Side-chain replacements in a nanobody against a Marinobacter mobilis DUF4864 protein

The target was the DUF4864 domain-containing protein from Marinobacter mobilis.

Target sequence: MPLARTLIPLLLVTTLLMPAGSRAEPSVGLVLPDRQAVHTQTSDFMARVASNQVEAAYQQLRPFLGVASEPFDQSAREADAYFQMVTGQVGQPLASVHLHSDGIGEHFYRETWLQKFNTAAIAWTLTFYRPHDDWKLVGVSYSTDLDALYQPQ

Starting nanobody, numbered sequentially rather than by an antibody scheme: QVQLVESGGGLVQPGGSLRLSCAASGFSVSDAFLSWVRQAPGEGFEWVSSIRADGSVQDGDSAKGRFTTSRDDAKNTLYLQMSNLQPEDTGVYYCATLEVLSDSSLKLSWGQGTQVTVSS

Predicted complex (target, then binder):
């Protein structure tokens, strides 16, 4: 079956690919001065995800956006809908586990987390960019394809 | 090979009713987790309801009090009975199933959808 190519990008990755000129909405401007501040926020996010509060988790990160808020808000609603199906199928999340962090110098910082269920797991990736002195959220994504996690990096 | 085919959509006036069907093949609906989801024009995906293998139903906020999800195991078919439809219910309705694969990954399968249009 070719396809579900389409309409619904459920497989994957809810990536915030936005024009560089886009600005976050009015509630932005909260700062993340270092990677520890970032990790505190990603840990809080993943704790909310592990409590099946996916939309609330997205809203918690929203003030730190370095990209336009409307696509982020739509991604939050789509993730919430998808995780209603996931928890219906495999039950409530059991835990979230930080797997590793990656970076591109002092310019990008990315954390990969595992959301665990009794019979399944989902990988989350949270990506931040440092255009000046502070870190901004530029991507939140999740994937049900675990093969990439077996590769080094 | 999992297949899902939705039907029963159409044009109705506000307050009207429709019954959507989802014919399944390649698996037994009595062993599966099945969901109704919808997408309004220009909007994201919204979960409507699910039915588990044991027959228990969970409704999203949009379905409570107005929509009834059921299943006919002999026909291998999932149903959504919609009543008191409003313009906000306009969209493409999909039937979906979510499988846990042997490597603990998840696979979402769904049909082509059926259009529901609620307008005067």
């Amino acid at each position: 079956m070719p396809l579900a190519r389409t309409l619904i990008p459920l497989l994957l990755v809810t990536t915030l690919l936005m024009p560089a000129g886009s600005r976050a909405e009015p509630s932005v401007g909260l700062v993340l001065p270092d990677r520890q501040a970032v990790h505190t926020q990603t840990s809080d996010f993943m704790a909310r995800v592990a409590s099946n509060q996916v939309e609330a988790a997205y809203q918690q990160l929203r003030p730190f956006l370095g990209v336009a808020s409307e696509p982020f808000d739509q991604s939050a609603r789509e993730a919430d809908a998808y995780f209603q199906m996931v928890t219906g199928q495999v039950g409530q999340p059991l835990a979230s586990v930080h797997l590793h962090s990656d970076g591109i110098g002092e310019h990008f910082y990315r954390e990969t987390w595992l959301q665990k269920f009794n019979t399944a797991a989902i990988a989350w990736t949270l990506t931040f960019y440092r255009p000046h002195d502070d870190w901004k959220l530029v991507g939140v994504s999740y994937s049900t394809d675990l093969d990439a996690l077996y590769q080094p990096q | 090979q999992v297949q899902l085919v939705e039907s029963g959509g159409g044009l109705v006036q506000p307050g009207g009713s429709l019954r959507l069907s989802c014919a399944a093949s390649g698996f037994s609906v009595s062993d599966a987790f099945l969901s109704w989801v919808r997408q309004a024009p220009g909007e994201g995906f919204e979960w409507v309801s699910s039915i588990r293998a044991d027959g228990s139903v969970q409704d999203g906020d949009s379905a409570k009090g107005r929509f009834t999800t059921s299943r006919d195991d002999a026909k291998n078919t999932l149903y959504l009975q919609m009543s008191n439809l409003q313009p906000e219910d306009t969209g493409v309705y999909y039937c979906a199933t979510l499988e846990v694969l042997s490597d603990s990954s998840l696979k979402l399968s769904w049909g082509q959808g059926t259009q529901v249009t609620v307008s005067s």

All structures and binding effects described here were computed, and none was measured.

The first design carried L106Y, in the nanobody's CDR3, and computationally it bound far less favorably than the starting sequence. The leucine had rested against target V86, A120, I122 and T144, while its backbone hydrogen-bonded to T144. With tyrosine, no reliable bound structure emerged. A rigid ring tipped with a hydroxyl was probably a poor match for this largely nonpolar pocket, and the starting sequence remained the running best.

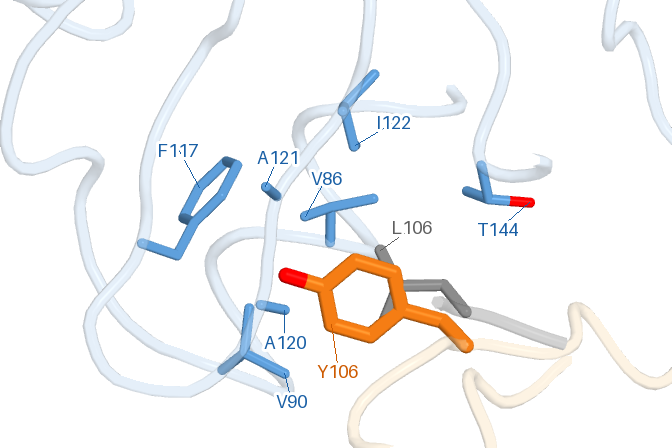
L106Y with target V86, V90, F117, A120, A121, I122 and T144; in the close-ups, the old side chain is gray, the new one orange and the target's residues blue. These views use one predicted model apiece and draw its polar contacts as dashes; a bond that most other predictions lack is treated as absent in the text.

The L98A+L106D variant was predicted to underperform the running best by a wide margin, and its position on the target was uncertain. L98, also in CDR3, had covered target M85, V86 and Q89 and made a backbone hydrogen bond to Q89. Alanine offered much less nonpolar surface, while aspartate brought a charge to the position that had filled the pocket. Either replacement could have been responsible, and neither was kept.

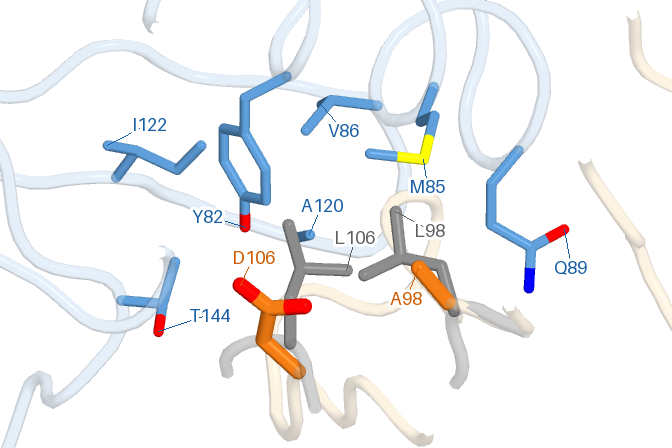
L98A+L106D, laid onto the earlier design's pose, with target Y82, M85, V86, Q89, A120, I122 and T144.

Variant L108I gave a predicted loss of affinity. The CDR3 leucine had lain against target M85, and isoleucine kept that contact while also reaching Y82, so the contacts did not explain the loss. Isoleucine branches closer to the backbone, which may have suited the loop less well. Leucine was retained.

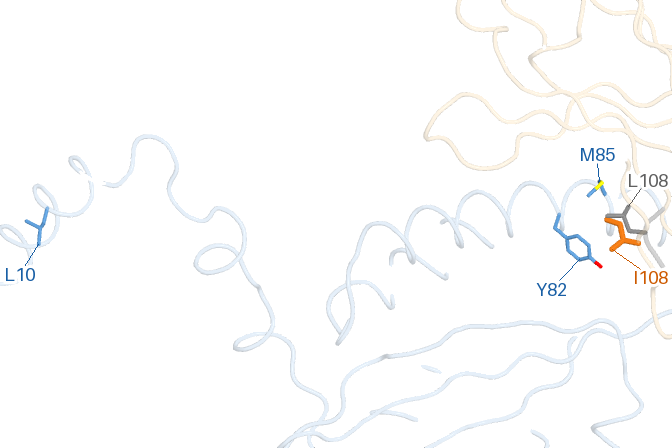
L108I with target L10, Y82 and M85.

In the calculations, the nanobody carrying E99R bound more favorably than the running best. This CDR3 position only grazed target Q89, both as glutamate and as arginine, so no new contact accounted for the gain. The reversal of charge may have improved the wider electrostatics, or arginine may have supported the loop's shape. E99R was carried forward.

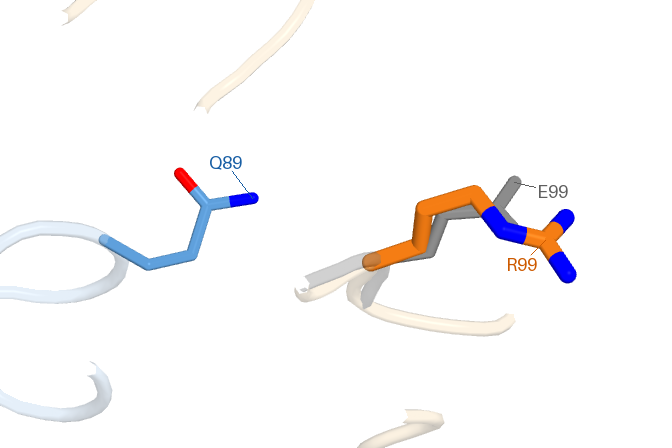
E99R with target Q89.

Predicted binding of the F33H variant fell far short of the running best. In CDR1, phenylalanine had lain across M85, G88 and Q89 of a target helix, whereas histidine lost M85. Other nanobody residues also let go: R52 lost its hydrogen bond to the G88 backbone, L98 its backbone hydrogen bond to Q89, and V100 its packing against Q89. The smaller, more polar ring apparently could not seat the helix as well, and the replacement was dropped.

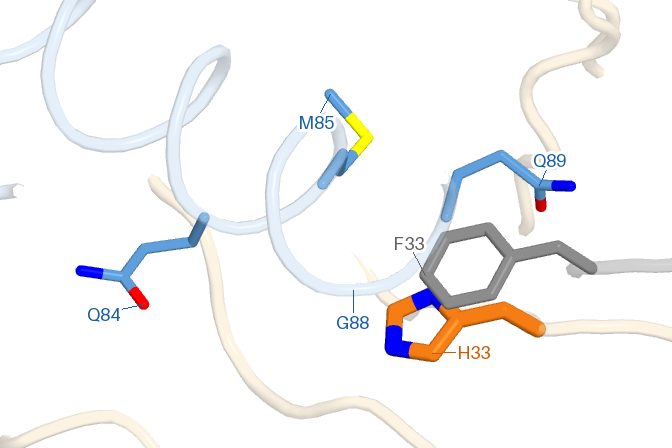
F33H with target Q84, M85, G88 and Q89.

Variant S50V brought a large predicted loss of affinity and left no dependable model of the complex. The CDR2 serine had made no persistent contact with the target, so direct contacts offered no explanation. A branched, nonpolar side chain may have crowded neighboring nanobody residues or removed an internal hydrogen bond. Serine stayed.

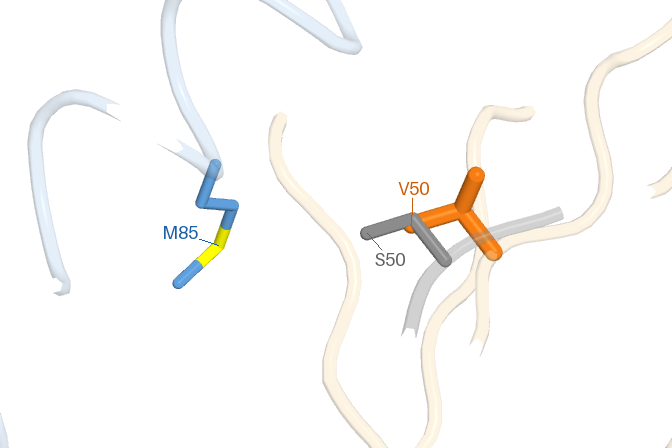
S50V with target M85.

Computationally, the design with S35K bound much less favorably than the running best. This small CDR1 serine had sat against target M85, and with lysine the nanobody could not be placed with confidence. A long, charged side chain probably found neither room nor a compensating partner beside the methionine. The replacement was discarded.

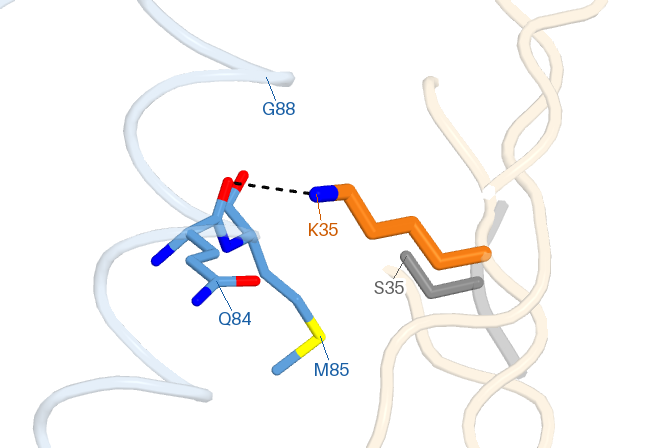
S35K with target Q84, M85 and G88.

The L106F variant greatly underperformed the running best in predicted binding. Phenylalanine still touched target V86, A120, I122 and T144, and it reached V90 as well. However, the backbone hydrogen bond to T144 disappeared, and nanobody V100 came away from target Q89. The ring seemed to fit only by displacing the loop, which suggested that tyrosine's hydroxyl had not been its only difficulty. Leucine was kept.

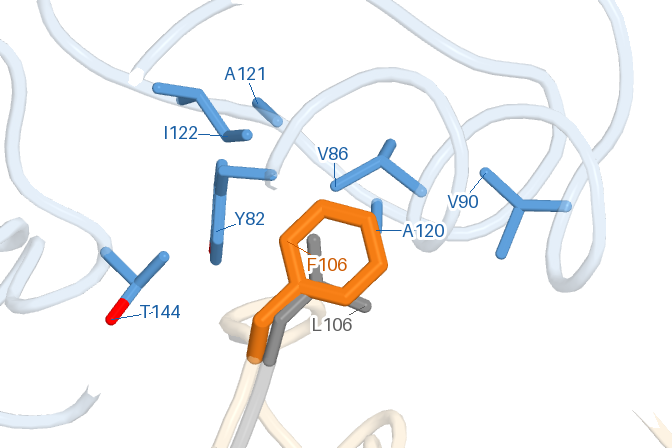
L106F with target Y82, V86, V90, A120, A121, I122 and T144.

Variant R52K left predicted affinity about level with the running best. The CDR2 arginine had hydrogen-bonded to the backbone of target G88, which lysine merely brushed. Elsewhere, nanobody E43 gained a salt bridge with target R77. The changes may have offset one another, or the bond to G88 may have contributed little. With no advantage to lysine, R52 remained.

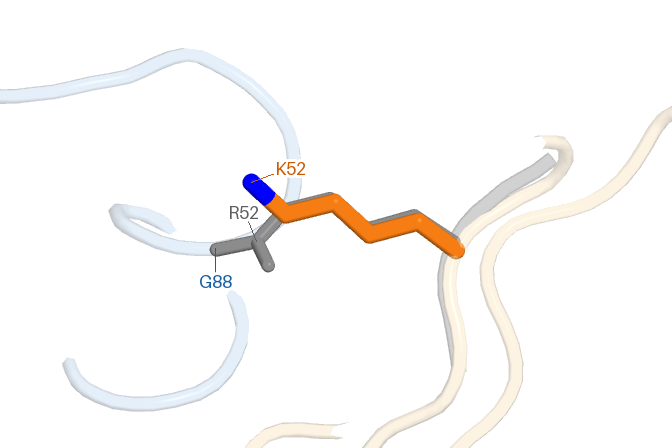
R52K with target G88.

The nanobody carrying S104Y was computed to bind more favorably than the running best. Serine at this CDR3 position had formed a backbone-to-backbone hydrogen bond with A121, in a target strand. Tyrosine preserved it and packed against target T119 and A120, while nanobody L98 gained contact with target Y82. The ring probably added buried surface without disturbing the backbone pairing. S104Y joined E99R in the running best.

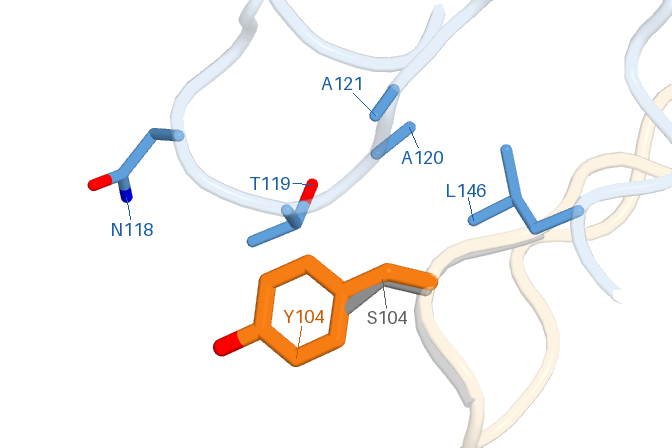
S104Y with target N118, T119, A120, A121 and L146.

Modelled binding of the S35R+V100I variant was far poorer than that of the running best, with no trustworthy pose. S35 had touched target M85, and V100, in CDR3, had rested on target Q89 and T119. Arginine at 35 echoed the earlier lysine, making bulk and charge beside M85 a plausible cause. The extra carbon of isoleucine could not be judged separately, and both replacements were set aside.

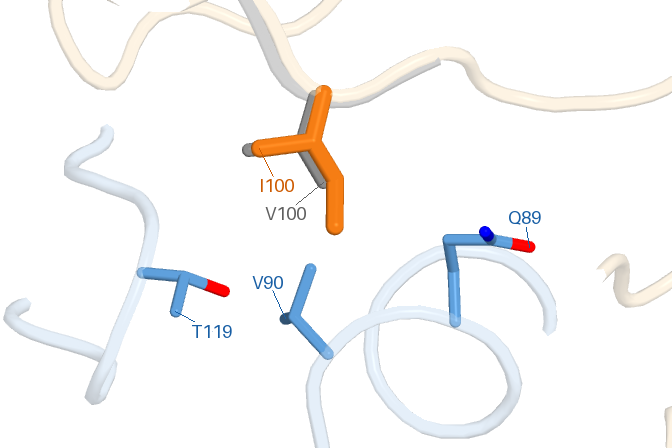
V100I, from the S35R+V100I design, with target Q89, V90 and T119.

Variant L106H led to a steep predicted loss of affinity, and again no well-defined complex formed. Histidine put a flat, polar ring where leucine had fitted among target V86, A120, I122 and T144. Together with tyrosine and phenylalanine, it suggested that the pocket preferred leucine's aliphatic shape to a ring of any polarity. The running best was unchanged.

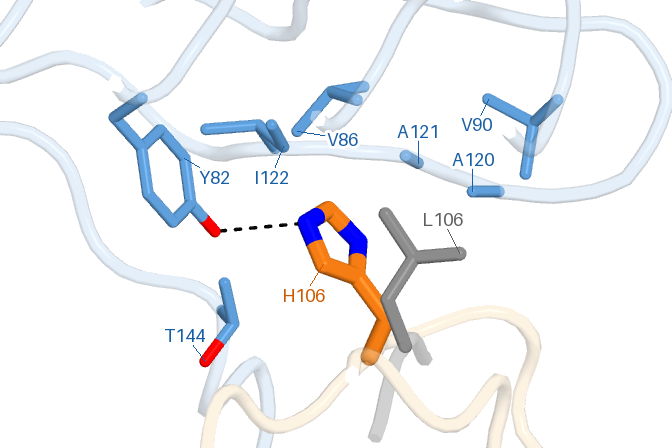
L106H with target Y82, V86, V90, A120, A121, I122 and T144.

Computationally, the design with D103G bound comparably to the running best. The CDR3 aspartate had been close to the like charge of target D147, whereas glycine only skimmed target L146. Nanobody S105 gained a hydrogen bond to the T144 backbone, and L98 lost contact with Y82. Any repulsion was perhaps weak, or its relief was offset by glycine's flexibility. The aspartate stayed.

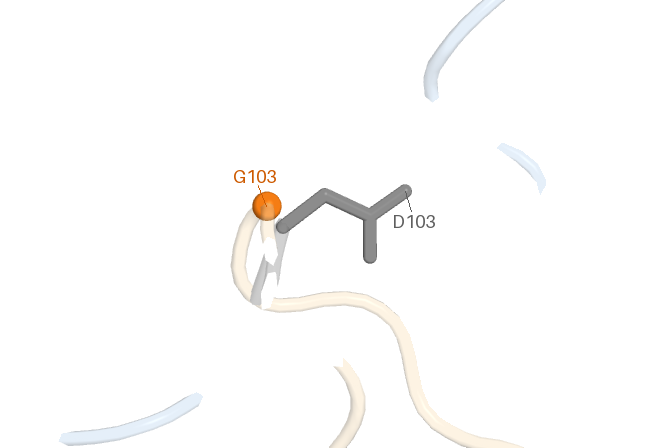
D103G, with no target residue close enough to be drawn.

The R99S variant was predicted to underperform the running best severely. Arginine had only lightly touched target Q89, and serine made no lasting contact at all. Nanobody R52 also lost its hydrogen bond to the G88 backbone, and V100 its packing on Q89. Arginine's advantage therefore seemed to involve more than the removal of glutamate's negative charge, perhaps indirect support of the surrounding loops. R99 was retained.

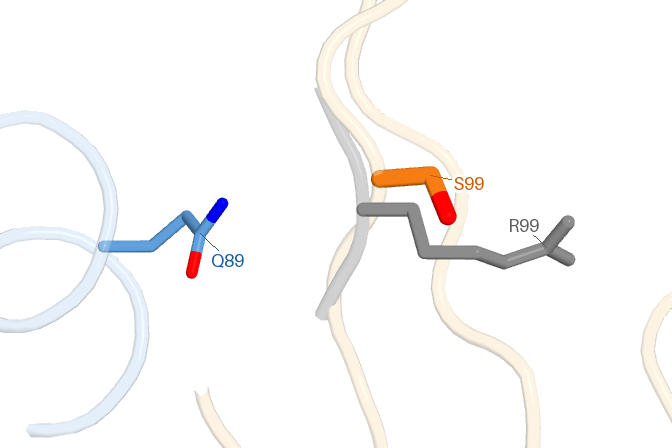
R99S with target Q89.

Variant F33L+L108I produced a large predicted loss of affinity. Leucine at 33 kept target G88 and Q89 and made a backbone hydrogen bond to Q89 but, like histidine, lost M85. Isoleucine at 108 kept target Y82 and M85 while giving up P9, which L108 touched in the running best. Nanobody L98 and V100 lost their hydrogen bond and packing, respectively, with Q89. The resemblance to F33H suggested a need for the phenyl ring, but L108I had been unfavorable alone, so the loss could not be apportioned. Neither was adopted.

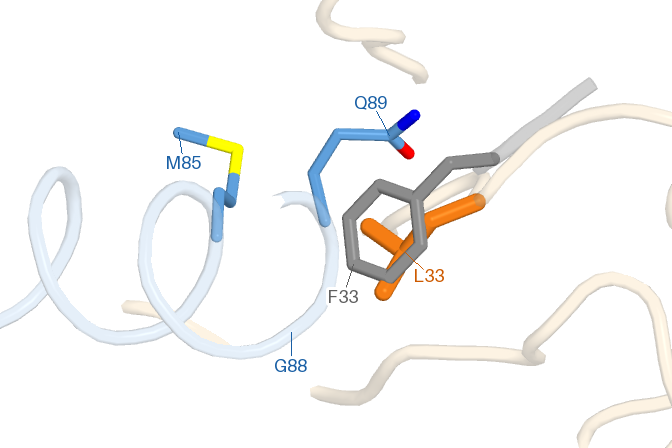
F33L, from the F33L+L108I design, with target M85, G88 and Q89.

In the calculations, the nanobody carrying Q58R bound about as well as the running best. The CDR2 glutamine had scarcely reached target G88, while arginine hydrogen-bonded to both the backbone and the side chain of target Q84. Such bonds at the edge of an interface compete with water and restrain a flexible side chain, which may be why they brought no net benefit. Q58R was not carried forward.

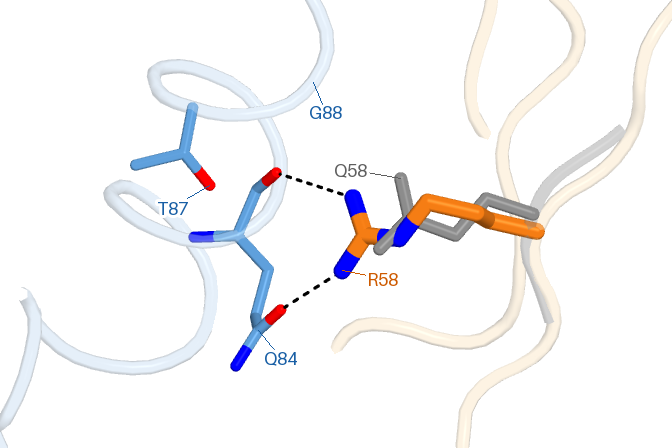
Q58R with target Q84, T87 and G88.

The Q58K+S105Q variant outperformed the running best in predicted binding. Lysine at 58 exchanged a slight contact with target G88 for a slight one with Q84. In CDR3, serine at 105 had only brushed target T144 and L146, but glutamine packed against D145 and L146 and hydrogen-bonded to D147 and the L146 backbone. Nanobody L98 lost contact with Y82. Glutamine's longer reach and neutral amide offered a plausible explanation, although neither replacement was tested alone. Both entered the running best.

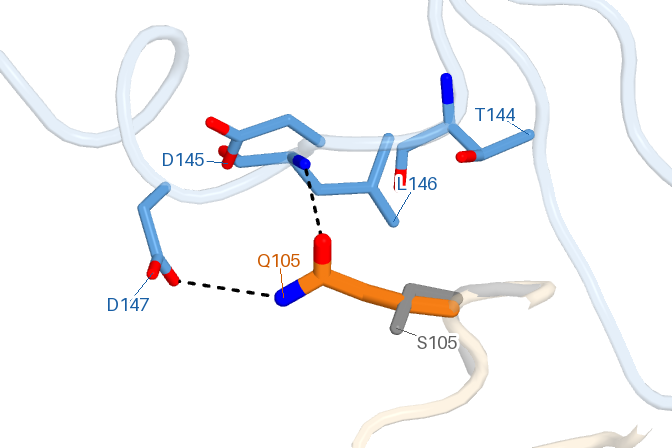
S105Q, from the Q58K+S105Q design, with target T144, D145, L146 and D147.

Variant D103G, made on this new background, gave predicted affinity on a par with the running best. Glycine again removed the like charge near target D147 and only grazed L146. This time, nanobody Q105 lost its packing on D145 and its hydrogen bond to D147, possibly cancelling any electrostatic benefit. D103 was kept.

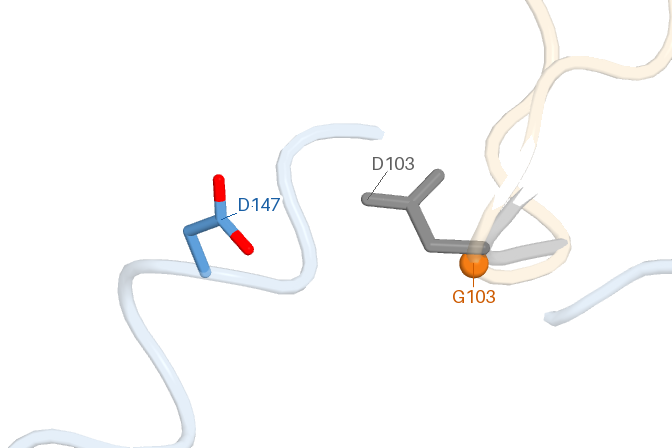
D103G with target D147.

The best design overall carried Q58K+E99R+S104Y+S105Q. It was predicted to bind far better than the starting nanobody, with a confidently modelled interface.

Final sequence: QVQLVESGGGLVQPGGSLRLSCAASGFSVSDAFLSWVRQAPGEGFEWVSSIRADGSVKDGDSAKGRFTTSRDDAKNTLYLQMSNLQPEDTGVYYCATLRVLSDYQLKLSWGQGTQVTVSS

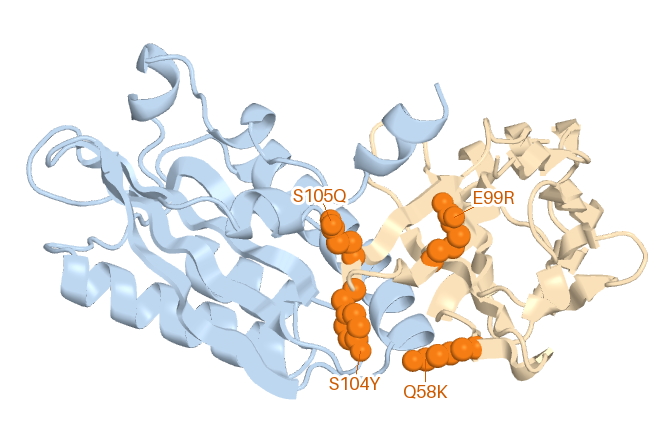
The whole final complex, with the target in pale blue, the nanobody in pale orange and the side chains that differ from the start as orange spheres.

The predictions favored a binder that enclosed the target helix around M85 with closely fitted, mostly nonpolar side chains. Nanobody F33, S35, V37, L98 and L108 all met M85, with W47 alongside on target A81 and Q84, and V100 on Q89 and T119. Phenylalanine was preferred at 33, leucine at 108 and small serines at 35 and 50. In the adjoining pocket of target V86, A120, I122 and T144, leucine at 106 surpassed every alternative tried. Backbone hydrogen bonds from nanobody 98, 104 and 106 to target Q89, A121 and T144 accompanied this packing.

The predicted gains lay around that core: arginine at 99, an aromatic ring at 104 against target T119 and A120, and, as a pair, lysine at 58 with a glutamine at 105 that reached target D145 to D147. Positions 52, 58 and 103 tolerated the single replacements tried, but neither extra hydrogen bonds at 58 nor removal of the charge at 103 was enough to help. The predictions argued against rings at 106, long charged side chains at 35, valine at 50, serine at 99, and replacements that loosened the hold on target M85 and Q89.